# Substitutions in a minibinder against a DUF5655 protein

The target, a DUF5655 domain-containing protein from Desulfobacca acetoxidans: MELSRDLRARTTRKIDEIKQVWPNLNSLLTSLDKSLTCFQISQVADGHKAIFRFQNDYGLEIFKYFDSDFFEIVVIRFPGEGIDTYEFATDTGVSRFNLGCTEEDIFQICSQVSRLNQA

The starting design, a 92-residue minibinder: DEIIRFLDKLGFPEDIRSIIIKAFYLLDNGETPAAIELLDEAFERGETLSDAERQVLRALLRIAWIRLESKGSDDGESAVELAMEVLEAALR

In silico complex, binder last:
Amino acid sequence: MELSRDLRARTTRKIDEIKQVWPNLNSLLTSLDKSLTCFQISQVADGHKAIFRFQNDYGLEIFKYFDSDFFEIVVIRFPGEGIDTYEFATDTGVSRFNLGCTEEDIFQICSQVSRLNQA
Amino acid sequence: DEIIRFLDKLGFPEDIRSIIIKAFYLLDNGETPAAIELLDEAFERGETLSDAERQVLRALLRIAWIRLESKGSDDGESAVELAMEVLEAALR
Repeated sequence: MELSRDLRARTTRKIDEIKQVWPNLNSLLTSLDKSLTCFQISQVADGHKAIFRFQNDYGLEIFKYFDSDFFEIVVIRFPGEGIDTYEFATDTGVSRFNLGCTEEDIFQICSQVSRLNQA
Repeated sequence: DEIIRFLDKLGFPEDIRSIIIKAFYLLDNGETPAAIELLDEAFERGETLSDAERQVLRALLRIAWIRLESKGSDDGESAVELAMEVLEAALR
């Protein structure tokens, strides 16, 4: 219970920090309410990382590096439960690597990936 | 062959091209920790990398880390295909 409160507090701070460079994140999450089963925000050495998991067990690795004005997106697949273990998606018809992305690109890629047949 | 064509179109400096080619070789041979070390070293050079150079090197690092964490069930051909997709994405 205490661990859960501490984890939630740390997650809230991470979301607040990333909003400065991803202002429409909450709007996106709201729009994904029915297709997104879970997500995680974390900080890596040189930027911010988000992991999205959709109901079809595909998902996204989304990076926003401190030295870039753009996002980088990797399309992934979750072979098991949770959000900790994933691999590159295969045979999806969606580009696996997406460089120089805007928030609009994130929205479009989310739309494409969440509509894929079950992984 | 295809790698060289994409690198020619991207117009990266020779030192960055050499790093990318060597990273491809290491990943194809299953030497994933060495590829990570090589790619990390490119970022530590202290020189200004272009946006395209950073994007490519970071994406190659993602390939290497995901392969390392997945314990190598992929063949070396798969790693080369992923790396080619990165170069293709950079040209878009």

The target site spans strands and loops, combining acidic residues (Asp46, Glu61, Asp67, Asp69, Glu72) with aromatic and nonpolar ones (Phe63, Tyr65, Phe88, Phe97, Leu99). The binder faces it with helices 4 and 5. Every structure and outcome here reflects a computed view of the interface rather than a laboratory measurement.

All substitutions are in the binder. Each mutant is built from and compared with the reference, the best design so far, initially the starting design.

## 1. R54K, A59Y and R92Y

In helix 4, Arg54 forms a salt bridge with target Asp67, and Ala59 grazes target Phe97 and Leu99. The terminal Arg92 hydrogen-bonds to that phenylalanine's backbone. Do these substitutions strengthen the binder's hold?

Prediction: No, binding is expected to be far weaker, and no reliable bound arrangement emerges. Tyrosine may be too bulky and rigid at position 59, though its effect is not isolated.

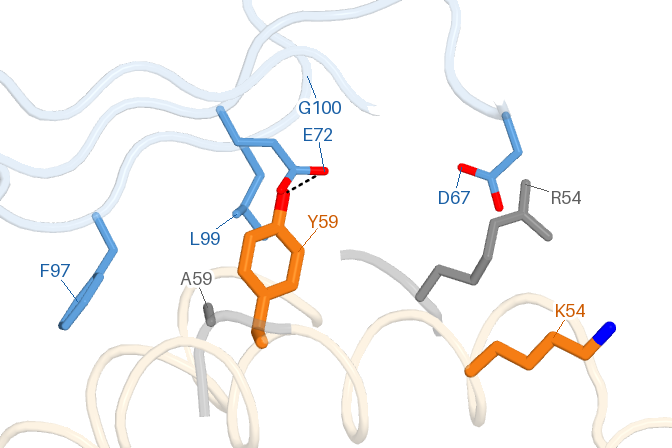
A59Y and R54K near target Asp67, Phe97 and Leu99, with old side chains gray, new ones orange and target residues blue. Throughout, dashed lines are the polar contacts of just the one model drawn; only those that persist from model to model count as bonds in the text.

## 2. E47K, Q55S and R62V

Loop residue Glu47 makes no lasting contact. In helix 4, Gln55 rests against target Glu72 and Leu99, while Arg62 pairs with target Glu61 and touches Phe63, near the like-charged Lys49. Is this mutant stronger or weaker than the reference?

Prediction: A much weaker binder is predicted, with no dependable placement. Valine can neither match arginine's reach nor supply its charge, making R62V a plausible cause.

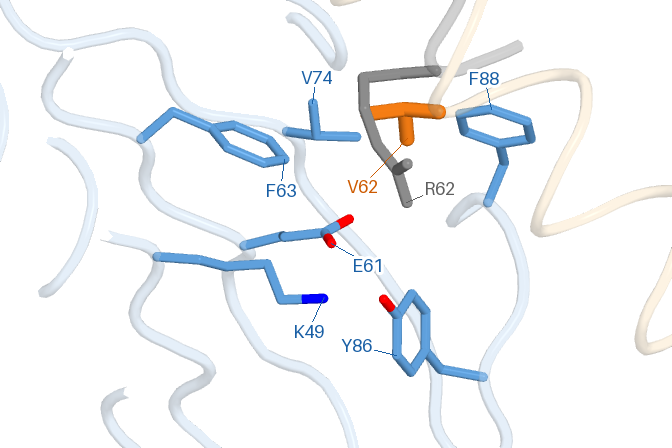
R62V with target Lys49, Glu61 and Phe63.

## 3. R58M and L82D

Arg58 in helix 4 forms salt bridges with target Asp46 and Asp67 and lies against Tyr65. Leu82 in helix 5 meets target Phe88 and Phe97. How do the substitutions alter the interaction?

Prediction: The modelled interaction is greatly diminished, and its geometry becomes uncertain. Either change could be responsible: methionine removes a charge facing acids, and aspartate puts one against nonpolar rings.

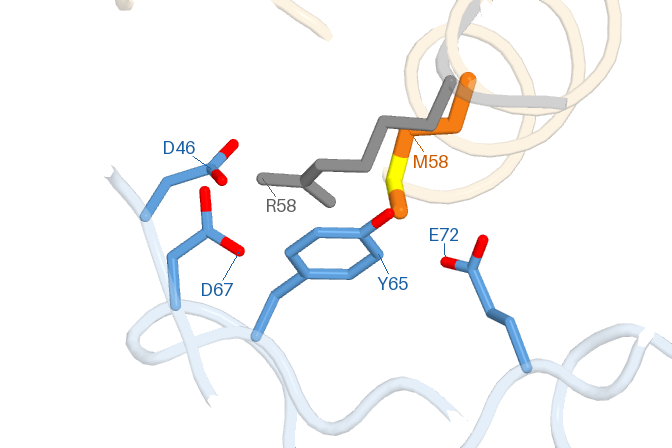
R58M laid onto the reference's pose, with target Asp46, Tyr65 and Asp67.

## 4. R62H and E85D

Arg62 pairs with target Glu61. Glu85 in helix 5 forms a salt bridge with target Arg96 and leans on Phe97. Do these substitutions tighten the hold?

Prediction: No, computed binding falls sharply, leaving no trustworthy contacts. Both replacements are shorter, and histidine is mostly uncharged at neutral pH, so the salt bridges may be out of reach.

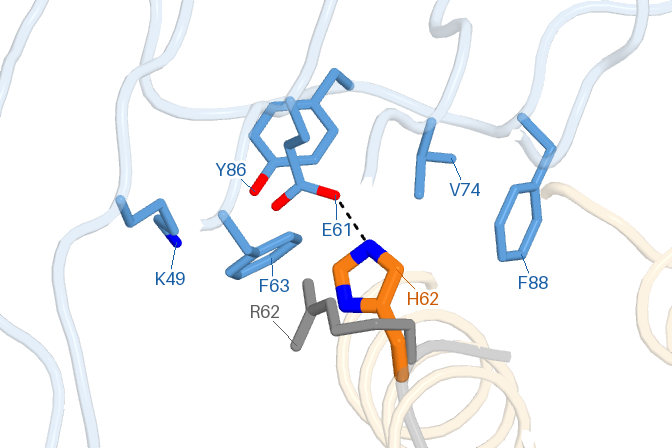
R62H beside target Lys49, Glu61 and Phe63.

## 5. L82F and V86I

Leu82 sits against target Phe88 and Phe97, and Val86, a turn along helix 5, also touches the latter. Which describes this mutant, stronger or weaker?

Prediction: Far weaker, as modelled, with no clear docking position. Both side chains stay nonpolar but grow, which suggests that shape matters here as well as hydrophobicity.

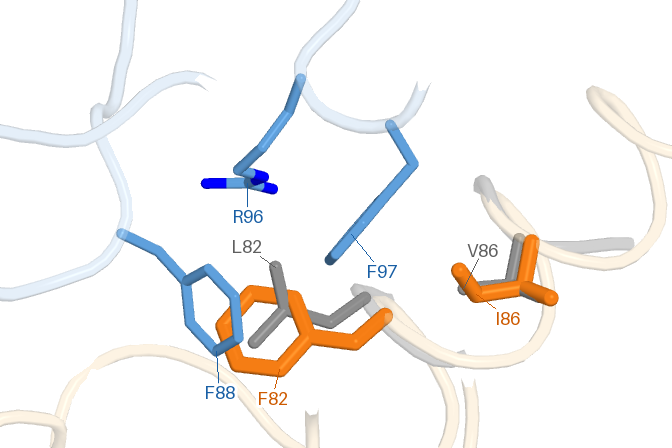
L82F and V86I with target Phe88, Arg96 and Phe97.

## 6. R54K, R58Q and R92K

Arg54 and Arg58 share target Asp67, with Arg58 also reaching target Asp46 and Tyr65. Arg92 bonds to the backbone of target Phe97. What happens to the interaction?

Prediction: It is expected to weaken greatly, and the binder cannot be placed reliably. The lysines preserve positive charge, so neutral glutamine at position 58 is the likeliest cause.

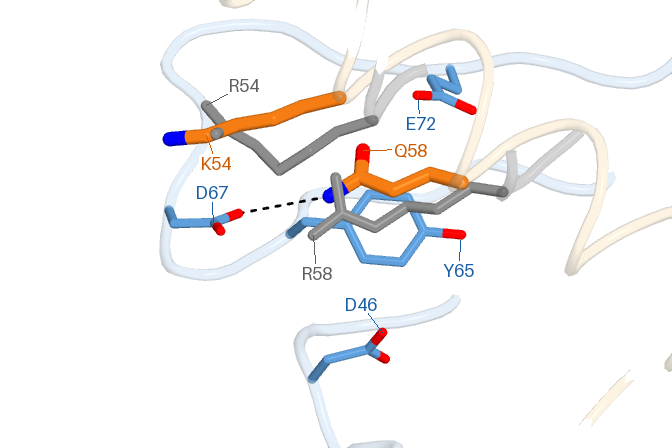
R58Q and R54K near target Asp46, Tyr65 and Asp67.

## 7. R58E, R62K and A90L

Arg58 and Arg62 both pair with target acids, while Ala90 in helix 5 only brushes target Leu99. Does this combination strengthen binding?

Prediction: No, predicted binding is much weaker, without a convincing complex. Glutamate at position 58 probably repels target Asp46 and Asp67, although the other substitutions may contribute.

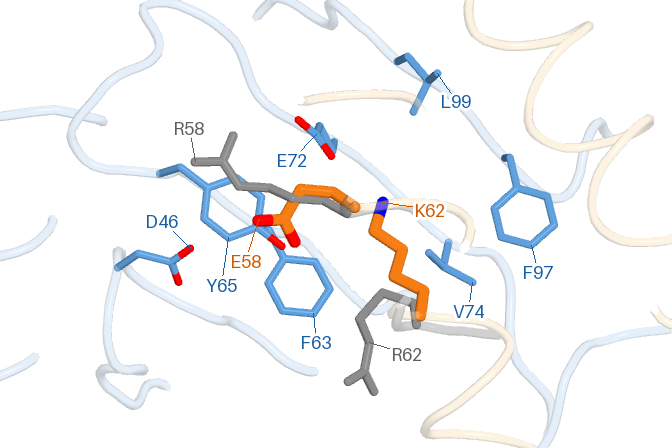
R62K and R58E laid onto the reference's pose, with target Asp46, Phe63, Tyr65 and Glu72.

## 8. Q55S and R67A

Gln55 lies against target Glu72 and Leu99. Arg67, further along helix 4, has no consistent partner on the target. Is the mutant a stronger binder or a weaker one?

Prediction: Neither; it is computed to bind about equally, so the starting design remains the reference. Ser55 hydrogen-bonds to target Glu72, perhaps offsetting the lost packing. Elsewhere, Arg92 gains a hydrogen bond to target Ser95, Arg62 is no longer near target Lys49, and binder Ile63 loses touch with target Phe88.

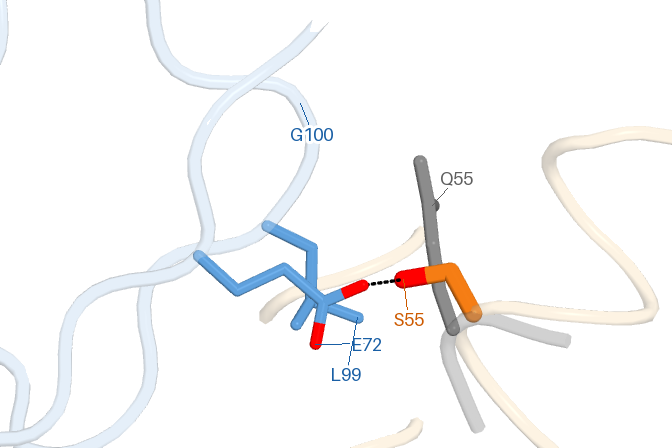
Q55S with target Glu72, Leu99 and Gly100.

## 9. R62K and R92H

Arg62 engages target Glu61 and Phe63, and Arg92 bonds to the backbone of target Phe97. How do these substitutions affect the interaction?

Prediction: The computed interaction is severely diminished, with no settled arrangement. Lysine keeps the charge at position 62, so arginine's flat, hydrogen-bonding tip may matter there, at position 92, or at both.

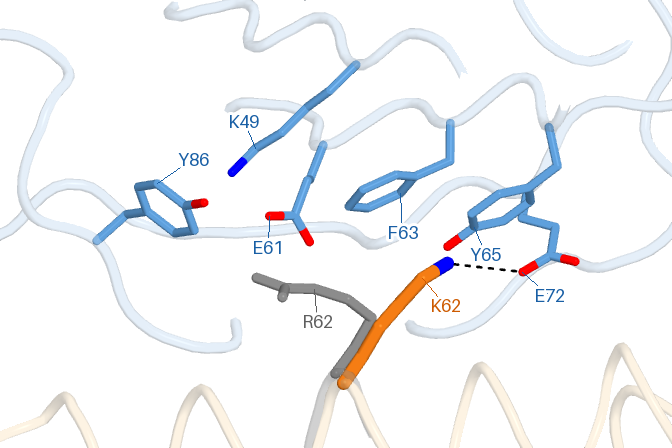
R62K among target Lys49, Glu61 and Phe63.

## 10. R62K, V86G and R92W

Arg62 pairs with target Glu61, while Val86 and Arg92 both contact target Phe97. Do these changes give a firmer hold?

Prediction: No, the hold is predicted to be far weaker, and the new contacts are uncertain. Glycine removes a packing side chain and tends to destabilize helices, which may compound the loss of the arginines.

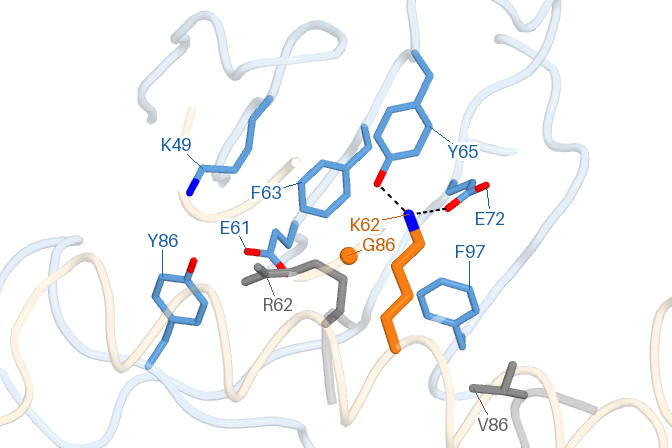
R62K and V86G with target Glu61, Phe63 and Phe97.

## 11. R62I and L82R

Arg62 meets the target's acidic Glu61, and Leu82 its aromatic Phe88 and Phe97. Is the resulting binder stronger or weaker?

Prediction: Much weaker binding is expected, and no credible docking is found. Both sites appear mismatched, with a nonpolar side chain offered to an acid and a charged one to a hydrophobic patch.

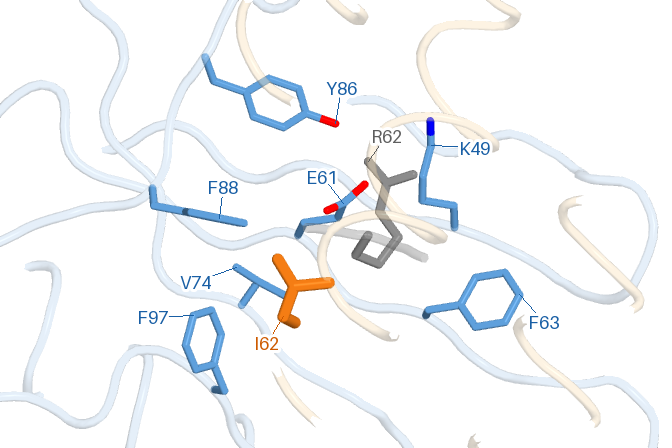
R62I near target Glu61, Phe63 and Phe88.

## 12. A59M, R67A and S70N

Ala59 scarcely reaches target Phe97 and Leu99. Arg67 and Ser70, also in helix 4, make no persistent contact. How does the interaction change?

Prediction: The modelled interaction is enhanced, and this mutant becomes the reference. Met59 nestles against target Val74 and Phe97. Its flexible, nonpolar chain probably fills space that alanine leaves empty and that the rigid tyrosine of mutant 1 may not fit, though A59M is not tested alone.

Binder Arg58 trades target Asp46 for Glu72, Gln55 bonds to the backbone of target Gly100, and Arg92 bonds to target Ser95. Arg62 is no longer near target Lys49, and binder Ala89 loses contact with target Leu99.

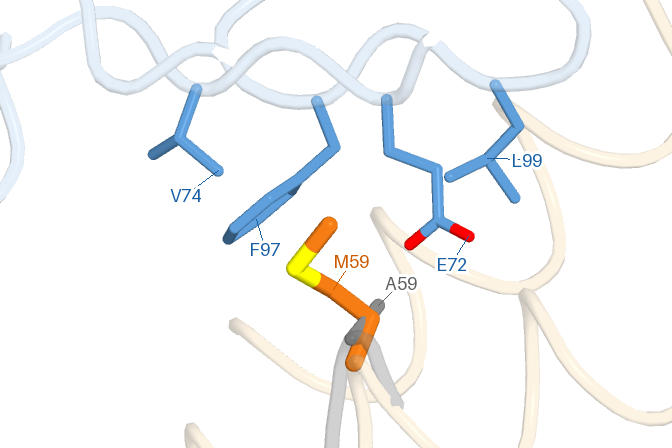
A59M with target Val74, Phe97 and Leu99.

## 13. F6K, R54K and Q55M

Phe6 in helix 1 has no regular target contact. Arg54 lies against and pairs with target Asp67, and Gln55 touches target Glu72, Leu99 and Gly100. Do the substitutions strengthen binding?

Prediction: No, predicted binding stays roughly where it is, and they are not kept. Lys54 preserves the salt bridge. Met55 loses the backbone hydrogen bond but rests against target Phe70, Glu72, Leu99 and Gly100, possibly an even exchange.

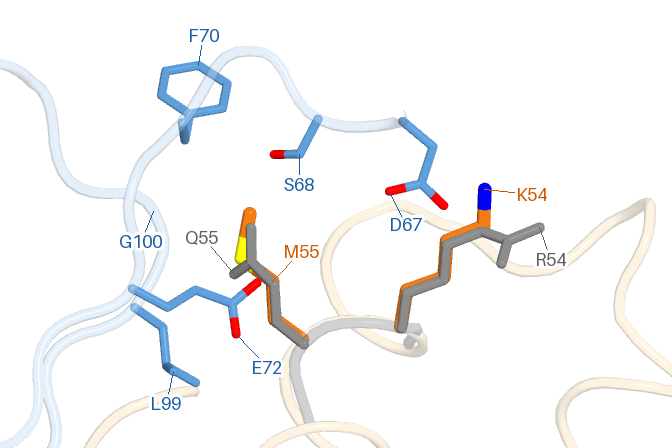
Q55M and R54K with target Asp67, Phe70, Glu72 and Leu99.

## 14. V56L, R58K and R62N

Val56 in helix 4 skims target Leu99. Arg58 now pairs with target Asp67 and Glu72 while touching Tyr65, and Arg62 pairs with target Glu61. Is this mutant stronger or weaker than the reference?

Prediction: It is modelled as far weaker, with its position on the target unresolved. Asparagine cannot form a salt bridge, and lysine may span neighbouring acids less well than arginine.

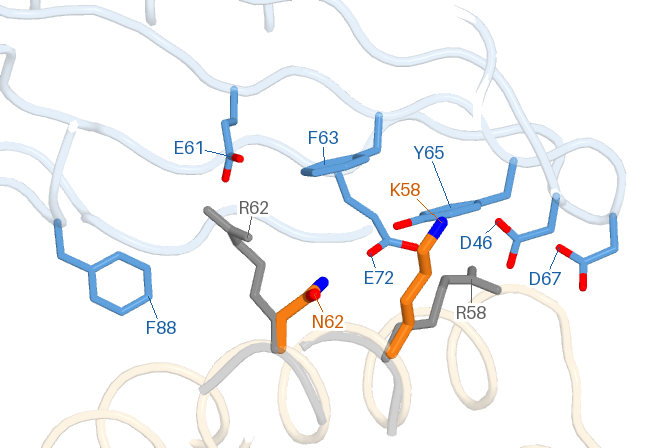
R58K and R62N laid onto the reference's pose, with target Glu61, Tyr65, Asp67 and Glu72.

## 15. R58E and A90F

Arg58 engages target Tyr65, Asp67 and Glu72, while Ala90 has only a glancing contact with target Leu99. What do these substitutions do to the interaction?

Prediction: It is computed to weaken drastically, and no reliable complex results. As in mutant 7, reversing the charge amid target acids is the likely cause, though a bulkier residue at position 90 accompanies it both times.

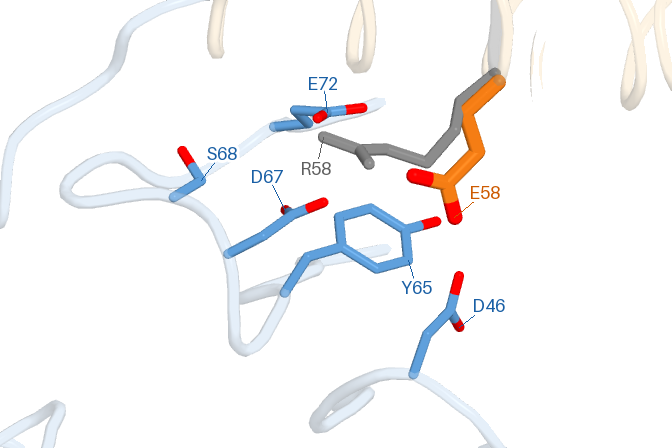
R58E laid onto the reference's pose, with target Asp46, Asp67 and Glu72.

## 16. E85I and V86L

Glu85 pairs with target Arg96, and both Glu85 and Val86 lie against target Phe97. Do these substitutions improve the hold?

Prediction: No, expected binding drops steeply, and the binder's placement is doubtful. Isoleucine cannot pair with the target's arginine, and leucine may crowd the ring. Either could explain the result.

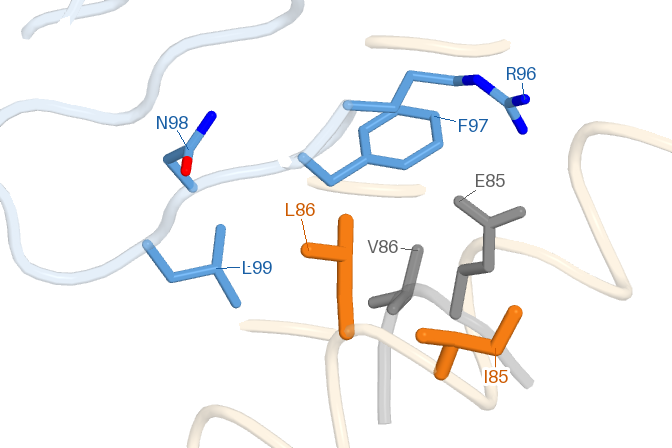
V86L and E85I beside target Arg96, Phe97 and Leu99.

## 17. D51Q and Q55S

Asp51 in helix 4 sits near the like-charged target Asp69. Gln55 touches target Glu72 and Leu99 and bonds to the backbone of Gly100. Does the mutant bind more strongly or more weakly?

Prediction: It is predicted to bind more strongly and becomes the reference. Gln51 hydrogen-bonds to target Ser68 and Asp69, including the latter's backbone, and rests against that aspartate. Ser55 hydrogen-bonds to target Glu72. Since mutant 8 carries Q55S with little net effect, replacing repulsion with hydrogen bonds at position 51 is the likelier explanation, though it is not isolated.

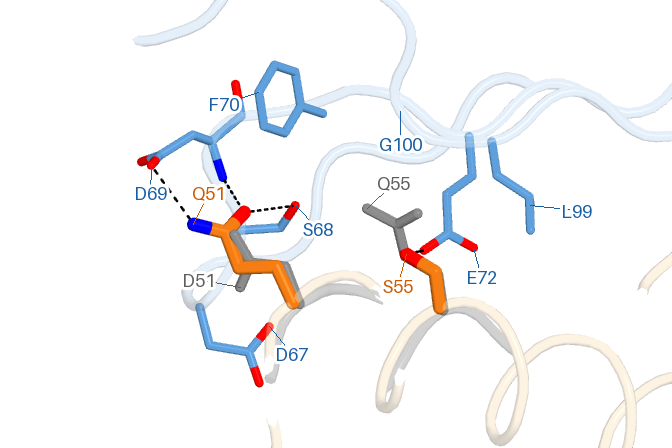
D51Q and Q55S with target Ser68, Asp69 and Glu72.

## 18. R54K and I63V

Arg54 holds target Asp67 through packing, a salt bridge and a hydrogen bond to its backbone. Ile63 in helix 4 touches target Phe97. How is the interaction altered?

Prediction: Its modelled strength is essentially unchanged, and the reference stands. Lys54 retains just the salt bridge, and Val63 still reaches the ring, suggesting that charge and nonpolar contact, respectively, suffice. Met59 also gains packing against target Leu99, and Glu85 against target Arg96.

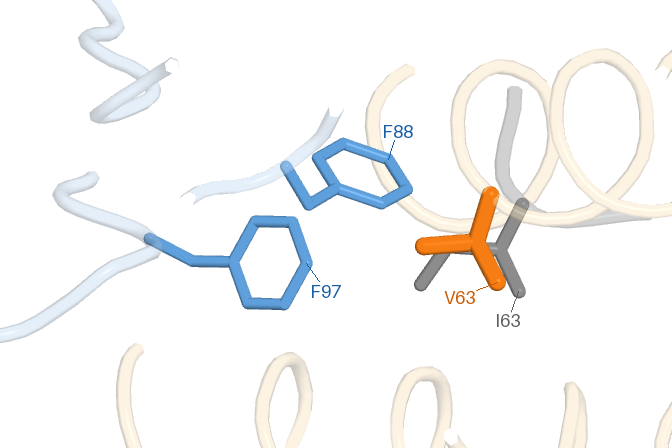
I63V with target Phe88 and Phe97.

## 19. E41D and I63V

Glu41 in helix 3 has no stable contact with the target, while Ile63 leans on target Phe97. Does this pair strengthen binding?

Prediction: No, computed binding stays about level, and neither substitution is kept. Asp41 remains uninvolved, and Val63 touches target Phe88 as well as Phe97. The added contact brings no evident gain.

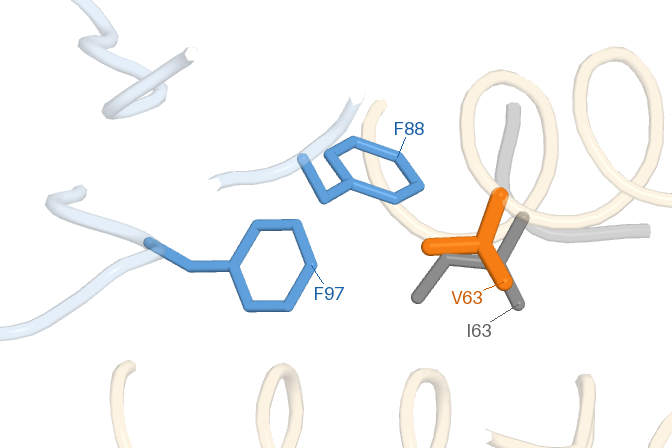
I63V beside target Phe88 and Phe97.

## What does this target want from a binder?

The best design is mutant 17, which carries D51Q, Q55S, A59M, R67A and S70N. It is predicted to bind far better than the starting design, with a confidently modelled interface.

Its sequence: DEIIRFLDKLGFPEDIRSIIIKAFYLLDNGETPAAIELLDEAFERGETLSQAERSVLRMLLRIAWIALENKGSDDGESAVELAMEVLEAALR

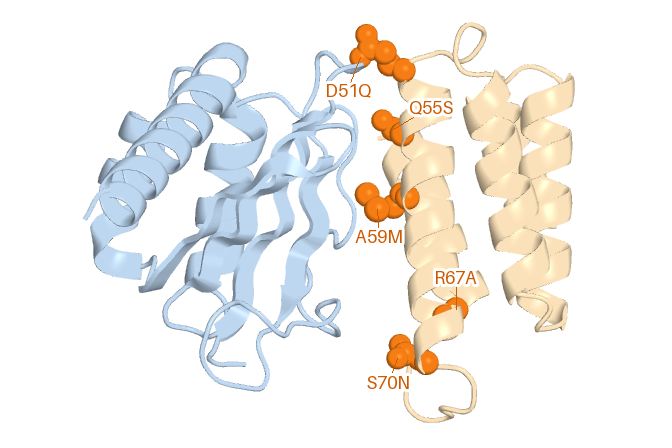
The final complex, with the target pale blue, the binder pale orange and side chains that differ from the start as orange spheres.

Along helix 4, the predictions favor positive charges and hydrogen-bond donors facing the target's acids. Arg58 pairs with target Asp46 and Asp67 beside Tyr65, and Arg62 with target Glu61 beside Phe63. Position 54 accepts arginine or lysine. Neutral glutamine suits position 51, opposite target Asp69, while position 55 tolerates serine, glutamine or methionine.

They also favor well-fitted nonpolar side chains around target Phe97: methionine at 59, which also reaches target Val74, isoleucine or valine at 63, and Leu82, Val86 and Ala89 on helix 5. Binder Ile66 and Leu82 cover target Phe88. Nearby, binder Glu77 and Glu85 pair with target Arg96, and Arg92 hydrogen-bonds to target Ser95.

Every mutant that replaces binder Arg58, Arg62, Leu82, Glu85, Val86 or Arg92 fares far worse, even with similar side chains, although each carries other substitutions that may share the blame. The predictions therefore favor keeping these residues and avoiding acids opposite the target's acidic loops, charge at position 82, and extra bulk at positions 82 and 86.